# Side-chain substitutions in a minibinder against a NinB family protein

The target was a NinB family protein from Oceanospirillales, and the sequence used may represent one domain of it. Its binding site lay on helices and adjoining loops, where a hydrophobic patch was bordered by polar and acidic residues.

Target sequence: MTKEVVIRVDSIKGAQFALSRASAAISKGIEAGPIEVVLRRPGKSRLQEEKYHAMIGDIHRQCFRGYSVEGVKAVLVNQFAHEMEEQGTPLSKPGERVWDWVLQSPVYVRPSTTKFRKAEAAAFMEFLYATGAELEVAWSEPALKAYSEFKEAA

Starting binder, 77 residues: MRAIASMTDRELSRELRFAHIEFMLEAERNRRSGRSRRRARRVRRLAERARELARVLLRSPAYRPEAIRILRQLRRN

Predicted starting complex, target first:
């Protein structure tokens, strides 16, 4: 799998330098074949996903070991989405209902944490922290670090 | 397992939140298998009330009788 080149542009002042770097990367990369250039907004980082999973893992291991971690994540995300709707701030990319023709029933597909906006990710971290506090979860060092780094970046 | 009536408000609050999440986990498991139960809507309403009670009980002991009643009902299911 070919390694992706990512060049971040934070301001107009840095754009000219970033374009120069992009031009050099394109010129070099075209020697090995066609190049695709993608302009997109910065997404939620892989590090942010690891932060959610650290906290969800603690809740799972300490409270709900009889269930899969994926099930625990699914329930927590669904509860978060519901709470956001009750507050009048629904998720920008909500869950969807799809028809399962084999079961002849609707199936709810939960929102994706990878699609959370910055403010939604922040709210989800607070939701996880509050839920764990309610359950008297003893947060692990990775979970405490994840939460504290989130609070500093906010 | 502790008798529900002997729990402190803090213990009762924790058990209500736990019962709420456990119900949601069971509901998700049953949905995936396609099983549908008529009483599930009533128990869901109880589970959602339990979440609310877990929050307010620590601020007001007046909610304690309802909290005990709701937890007993959830544990029977």
């Amino acid at each position: 799998m070919t390694k992706e080149v990512v060049i971040r542009v934070d301001s107009i002042k840095g754009a000219q330098f970033a374009l120069s770097r992009a031009s050099a990367a394109i010129s070099k990369g075209i020697e090995a074949g066609p190049i695709e250039v993608v302009l997109r907004r910065p997404g939620k980082s892989r590090l942010q996903e690891e932060k959610y999973h650290a906290m969800i893992g603690d809740i799972h291991r300490q409270c709900f070991r009889g269930y899969s971690v994926e099930g625990v994540k699914a329930v927590l995300v669904n509860q978060f989405a519901h709470e956001m709707e009750e507050q009048g701030t629904p998720l920008s990319k909500p869950g969807e209902r799809v028809w399962d023709w084999v079961l002849q029933s609707p199936v709810y597909v939960r929102p994706s944490t990878t699609k959370f906006r910055k403010a939604e990710a922040a709210a989800f971290m607070e939701f996880l922290y509050a839920t764990g506090a309610e359950l008297e979860v003893a947060w692990s060092e990775p979970a405490l670090k994840a939460y504290s780094e989130f609070k500093e970046a906010a | 397992m502790r008798a529900i009536a002997s729990m402190t408000d803090r213990e009762l609050s924790r058990e209500l939140r736990f019962a709420h999440i456990e119900f949601m986990l069971e509901a998700e498991r049953n949905r995936r298998s396609g099983r549908s139960r008529r009483r599930a809507r009533r128990v869901r309403r109880l589970a959602e009330r339990a979440r609310e009670l877990a929050r307010v009980l620590l601020r007001s002991p007046a909610y304690r009788p309802e909290a005990i009643r709701i937890l007993r009902q959830l544990r029977r299911n």

All structures and effects on binding came from computation rather than experiment.

The starting binder engaged the site mainly through helix 1. Its Phe18, Ile21, Met24 and Leu25 covered the patch around target Phe64 and Val75, while its Arg14 and Arg17 met the target segment from Glu134 to Glu136. Each step introduced one or more substitutions into the template, meaning the best design up to that point.

## Helix 1 and its surroundings

In step 1, Gly34 to Tyr, in the binder loop after helix 1, was predicted to be highly damaging. The glycine had only grazed target Leu103, and the variant could not be placed reliably on the target. The loop may have needed the small size or backbone freedom of glycine.

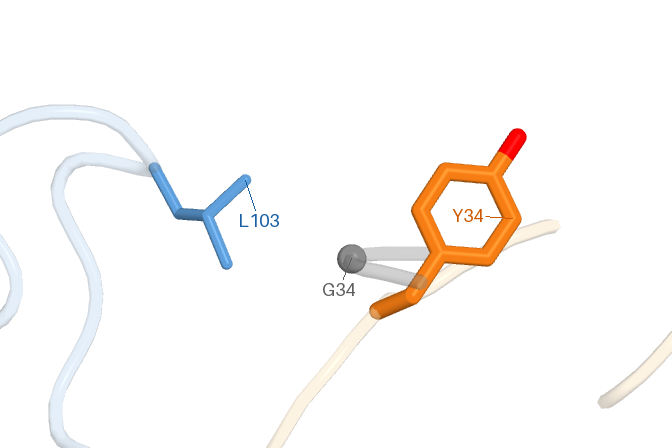
Gly34 to Tyr overlaid on the template's pose near target Leu103, with the old residue in gray, the new side chain in orange and the target in blue. Throughout, dashed lines are the polar contacts of just the one model drawn; a bond that most other predictions lack is treated as absent in the text.

Step 2 combined Arg14 to Leu with Phe18 to Leu in helix 1, and the modelled interaction became much weaker. Arg14 had hydrogen-bonded to the backbone of target Leu135 and rested against Leu135 and Glu136, while Phe18 had covered target Cys63 and Phe64. No dependable binding mode remained. Leucine cannot supply that hydrogen bond, but this step alone could not assign the loss to either substitution.

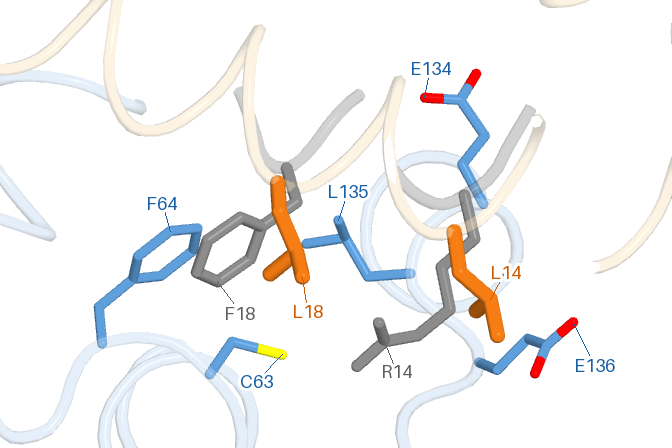
Arg14 to Leu and Phe18 to Leu overlaid on the template's pose, with target Cys63, Phe64, Glu134, Leu135 and Glu136.

Step 3 introduced Glu22 to Asp, Arg29 to Glu and Arg31 to Lys in helix 1, with Arg51 to Thr in helix 2. The predicted effect was strongly negative. Binder Glu22 and Arg29 had lain against target Tyr67, with Arg29 also hydrogen-bonding to the backbone of target Gly66. Arg31 had touched target Val107, and Arg51 had formed a salt bridge with target Glu83. The variant's position was uncertain, and the individual effects could not be separated.

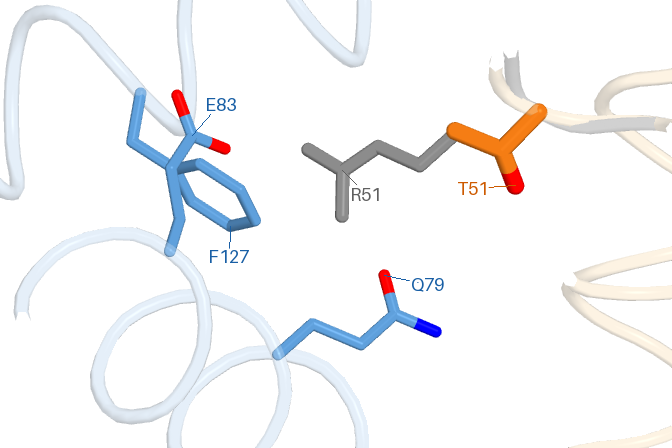
Arg51 to Thr overlaid on the template's pose, with target Gln79, Glu83 and Phe127.

With Arg17 to Met in helix 1 and Arg41 to Glu in helix 2, step 4 sharply decreased predicted affinity and gave no credible complex. Arg17 had formed a salt bridge with target Glu134 and hydrogen bonds with target Gln79 and Thr131, whereas Arg41 had no stable target contact. Loss of these polar interactions was the likelier cause, although the charge reversal could have contributed.

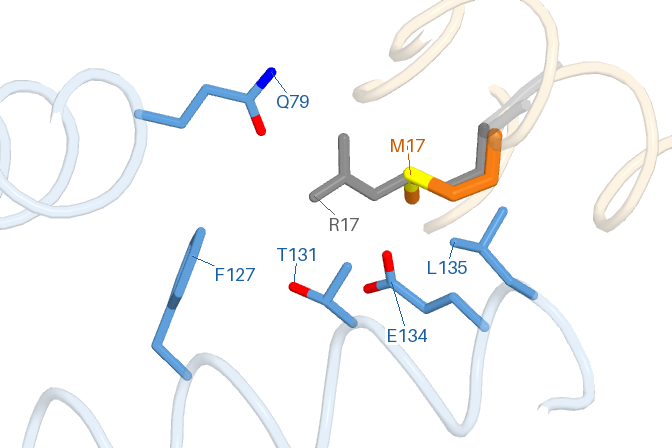
Arg17 to Met overlaid on the template's pose, with target Gln79, Thr131, Glu134 and Leu135.

In step 5, Phe18 to Tyr in helix 1 was predicted to be advantageous. The ring stayed against target Cys63 and Phe64, and its new hydroxyl hydrogen-bonded to the Cys63 backbone. Elsewhere, binder Glu28 gained a salt bridge with target Arg110. Adding polar contacts while preserving the packing plausibly explained the gain, and this variant became the template.

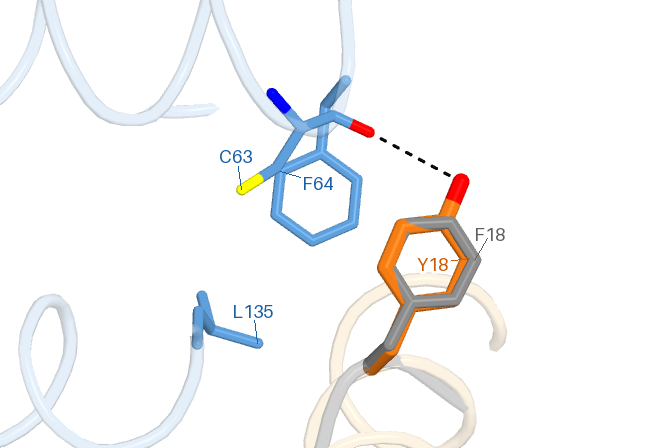
Phe18 to Tyr beside target Cys63, Phe64 and Leu135.

Step 6, His20 to Phe in helix 1, made the modelled interaction far weaker. The histidine had rested on target Gln79, and the variant had no well-defined placement. A larger, wholly nonpolar ring may have been a poor neighbour for the glutamine amide.

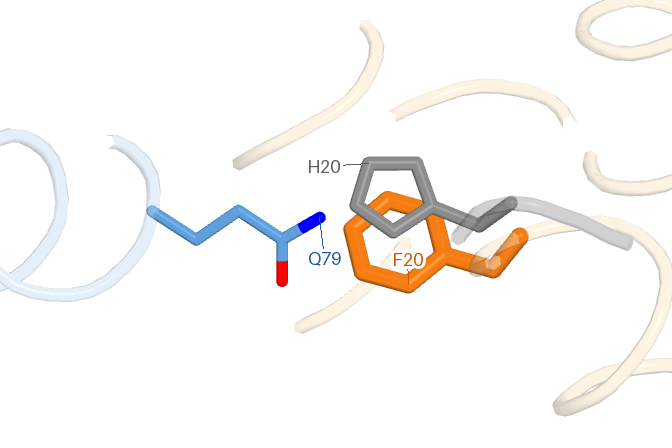
His20 to Phe overlaid on the template's pose beside target Gln79.

For Val43 to Phe in helix 2, tested in step 7, the predicted effect was markedly negative. The valine had made no persistent contact with the target, so interface contacts did not explain why a reliable complex was lost. The bulky ring may have disturbed packing between the binder's own helices.

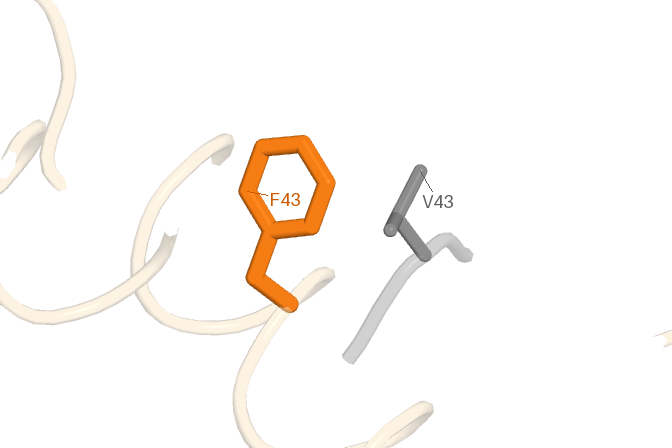
Val43 to Phe overlaid on the template's pose, with no target residue close enough to be drawn.

Step 8 changed Arg29 to Ile near the end of helix 1 and was predicted to be severely damaging. In this template the arginine had leaned on target Tyr67, and the variant could not be positioned with confidence. That contact alone did not account for so large a loss. Isoleucine branches close to the backbone and may have suited this part of the helix poorly.

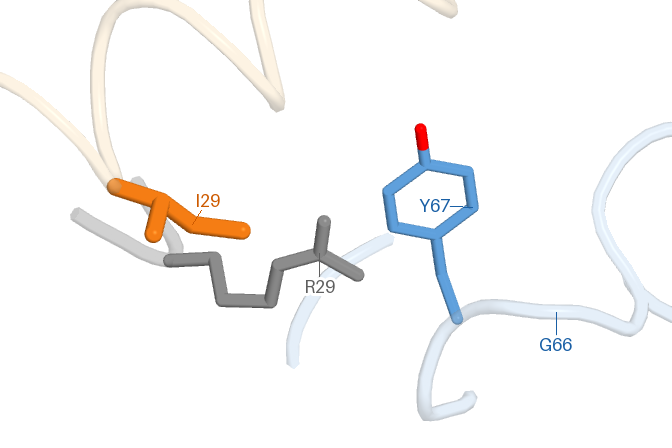
Arg29 to Ile overlaid on the template's pose, with target Gly66 and Tyr67.

## The hydrophobic patch and its acidic border

In step 9, Tyr18 to Leu increased predicted affinity and was carried forward. Leucine gave up the hydrogen bond but kept the packing against target Cys63 and Phe64 and also reached target Leu135. Binder Glu22 moved from target Tyr67 to Phe64, and binder Glu28 lost its salt bridge. Nonpolar fit therefore seemed to matter more here than the hydroxyl, which pointed to the Arg14 substitution as the problem in step 2.

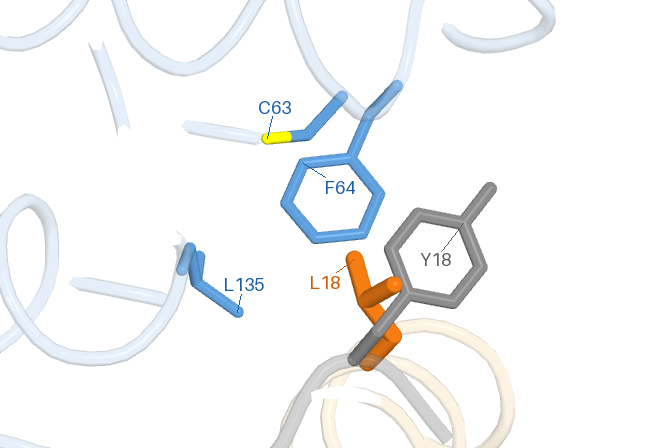
Tyr18 to Leu beside target Cys63, Phe64 and Leu135.

Arg17 to Gln followed in step 10, and predicted affinity fell steeply. The arginine had paired with target Glu134, hydrogen-bonded to target Gln79 and lain against target Leu135. No trustworthy binding mode was found for the variant. Glutamine can form hydrogen bonds but, like the methionine of step 4, is neutral, suggesting that this position needed a long, positively charged side chain.

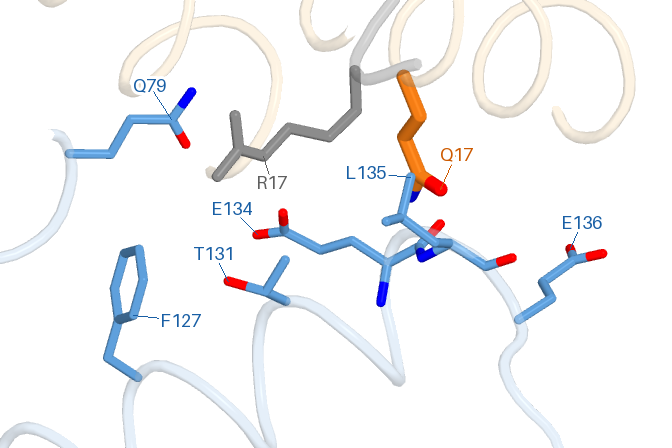
Arg17 to Gln overlaid on the template's pose, with target Gln79, Thr131, Glu134 and Leu135.

Step 11 paired Arg10 to Leu in helix 1 with Arg37 to Phe in helix 2, and the predicted effect was strongly negative. Arg10 had formed a salt bridge with target Glu136, while Arg37 had no lasting target contact. The variant's placement was unreliable. Removing a positive charge from beside the acidic segment was a plausible cause, but neither substitution was tested alone.

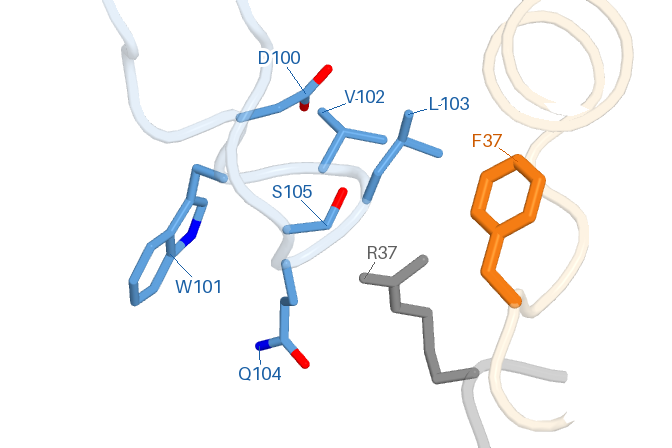
Arg37 to Phe with the target segment from Asp100 to Ser105.

## The far end of helix 1 and the neighbouring helices

Step 12 introduced Ala27 to Glu, Glu28 to Tyr and Asn30 to Phe in helix 1, with Arg35 to Tyr in the following loop. The modelled interaction grew stronger, and all four entered the template. Only Tyr28 made steady contact, lying against target Gly71 and Ala74, small residues that leave room for a ring on a helix surface.

The binder also shifted. Its Arg10 gained a hydrogen bond to the backbone of target Glu134, and its Glu22 left target Phe64 to pack against and hydrogen-bond to Tyr67. Binder Arg17 and His20 lost their contacts with target Gln79. The gain could therefore not be credited to Tyr28 alone.

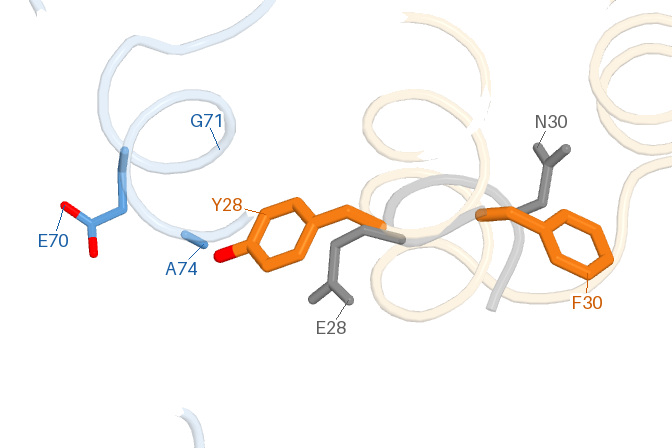
Glu28 to Tyr and Asn30 to Phe, with target Glu70, Gly71 and Ala74.

In step 13, Arg29 to Glu in helix 1 and Ala40 to Val in helix 2 were predicted to be tolerated, with no clear gain, so the template was kept. Glutamate lost the hydrogen bond to the backbone of target Gly66 and only brushed target Tyr67 and Ser68. Binder position 40 had no stable contact before or after. The Arg29 contacts thus appeared dispensable in this template, consistent with side-chain shape having been the difficulty in step 8.

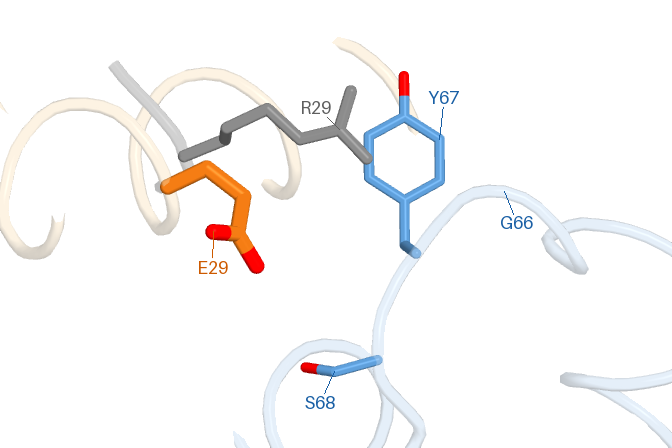
Arg29 to Glu beside target Gly66, Tyr67 and Ser68.

Step 14, Arg51 to Lys in helix 2, left predicted affinity essentially unchanged and was not adopted. The arginine no longer held its original salt bridge with target Glu83, and lysine made no steady contact either. A neutral result was reasonable for a charge-preserving exchange at a disengaged position.

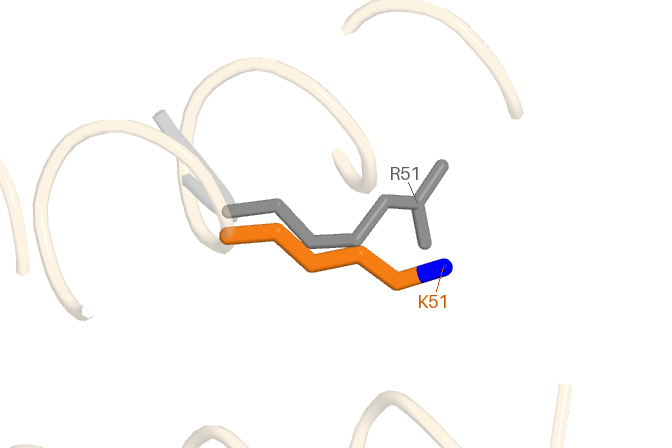
Arg51 to Lys, with no target residue close enough to be drawn.

Step 15 combined Leu18 to Phe in helix 1, Arg42 to Gln in helix 2, and Glu66 to Asn and Gln73 to Arg in helix 3. The modelled interaction was about as strong as before, and the template stood. Phenylalanine touched target Cys63, Phe64 and Leu135, as leucine had, while Gln42 lost a glancing contact with target Tyr67. Binder Asn66 removed a negative charge from beside target Glu134. Arg73 traded a hydrogen bond with target Gln79 for packing against target His82 and a salt bridge with target Glu86.

Elsewhere, binder Arg17 regained hydrogen bonds to target Gln79 and Thr131. However, binder Arg10 lost its bonds to the backbone of target Ala133 and Glu134, and binder Arg14 no longer rested on target Leu135. These gains and losses may have cancelled.

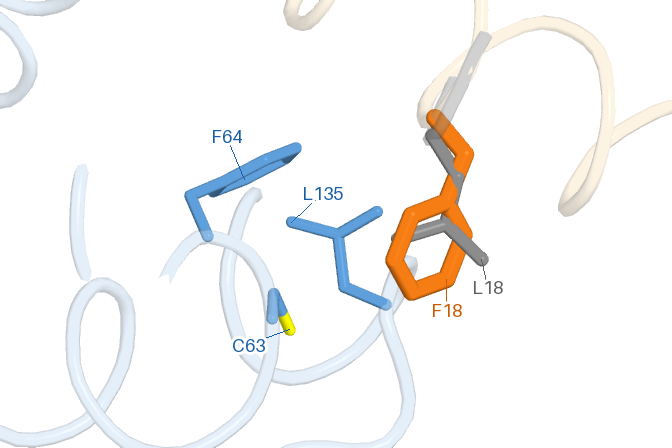
Leu18 to Phe beside target Cys63, Phe64 and Leu135.

## The contact face of helix 1

In step 16, Arg14 to Leu alone was predicted to be highly damaging. Arginine had hydrogen-bonded to the backbone of target Leu135, formed a salt bridge with target Glu136 and packed against both. With leucine, no convincing complex emerged. A nonpolar side chain apparently could not replace these interactions, supporting the earlier reading of step 2.

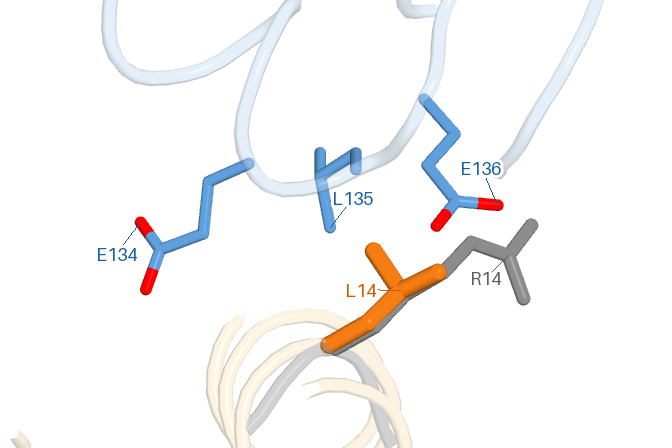
Arg14 to Leu overlaid on the template's pose, with target Glu134, Leu135 and Glu136.

Step 17 joined Met24 to Leu with Glu27 to Ala. The predicted effect was positive, and both were kept. Leu24 preserved the contacts with target Val75 and Gln79 and added Leu103. Ala27, a return to the starting residue, settled against target Val102 and Leu103, where glutamate had made no steady contact. Binder Phe23, Phe30 and Arg31 also gained contacts with target Leu103, Val102 and Asp100, respectively. Compact nonpolar side chains may have let this hydrophobic target loop lie closer, although the share of each substitution was unresolved.

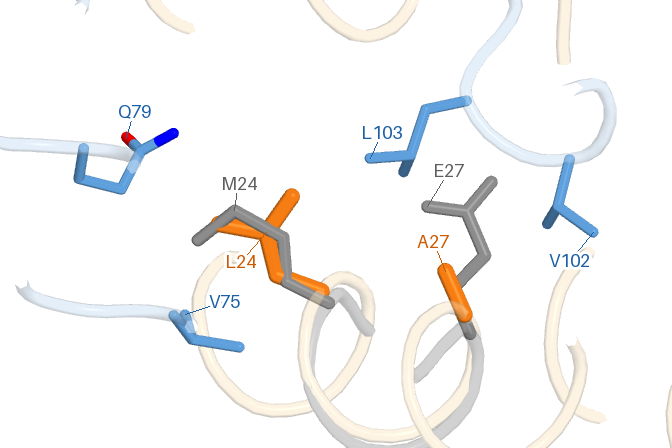
Met24 to Leu and Glu27 to Ala, with target Val75, Gln79, Val102 and Leu103.

## The whole interface

The design from step 17 was the best overall, with a confidently modelled interface and a large predicted improvement over the start. Its net substitutions were Phe18 to Leu, Met24 to Leu, Glu28 to Tyr, Asn30 to Phe and Arg35 to Tyr.

Final binder: MRAIASMTDRELSRELRLAHIEFLLEAYRFRRSGYSRRRARRVRRLAERARELARVLLRSPAYRPEAIRILRQLRRN

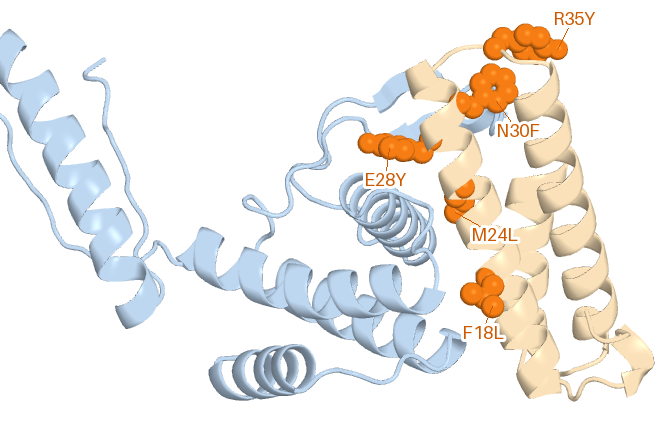
The final complex, with the target in pale blue, the binder in pale orange and the side chains that differ from the start as orange spheres.

The predictions favored a binder whose first helix brought positive charge to the target's acidic segment and nonpolar side chains to the adjacent patch. Arginine was preferred at binder positions 14 and 17, and probably at 10, facing target Glu134 and Glu136. Binder Leu18, Ile21 and Leu25 covered the region around target Phe64. Position 18 also accepted aromatic rings, while 21 and 25 were never varied. Binder Glu22 and Glu26 supplied hydrogen bonds to target Tyr67.

Further along the helix, the predictions favored binder Leu24 and Ala27 beside the target loop bearing Val102 and Leu103, and binder Tyr28 over target Gly71 and Ala74, although this evidence came from combined substitutions. They weighed against neutral replacements for binder Arg14 or Arg17, isoleucine at 29, phenylalanine at 20 or 43, and tyrosine in place of the loop glycine at 34.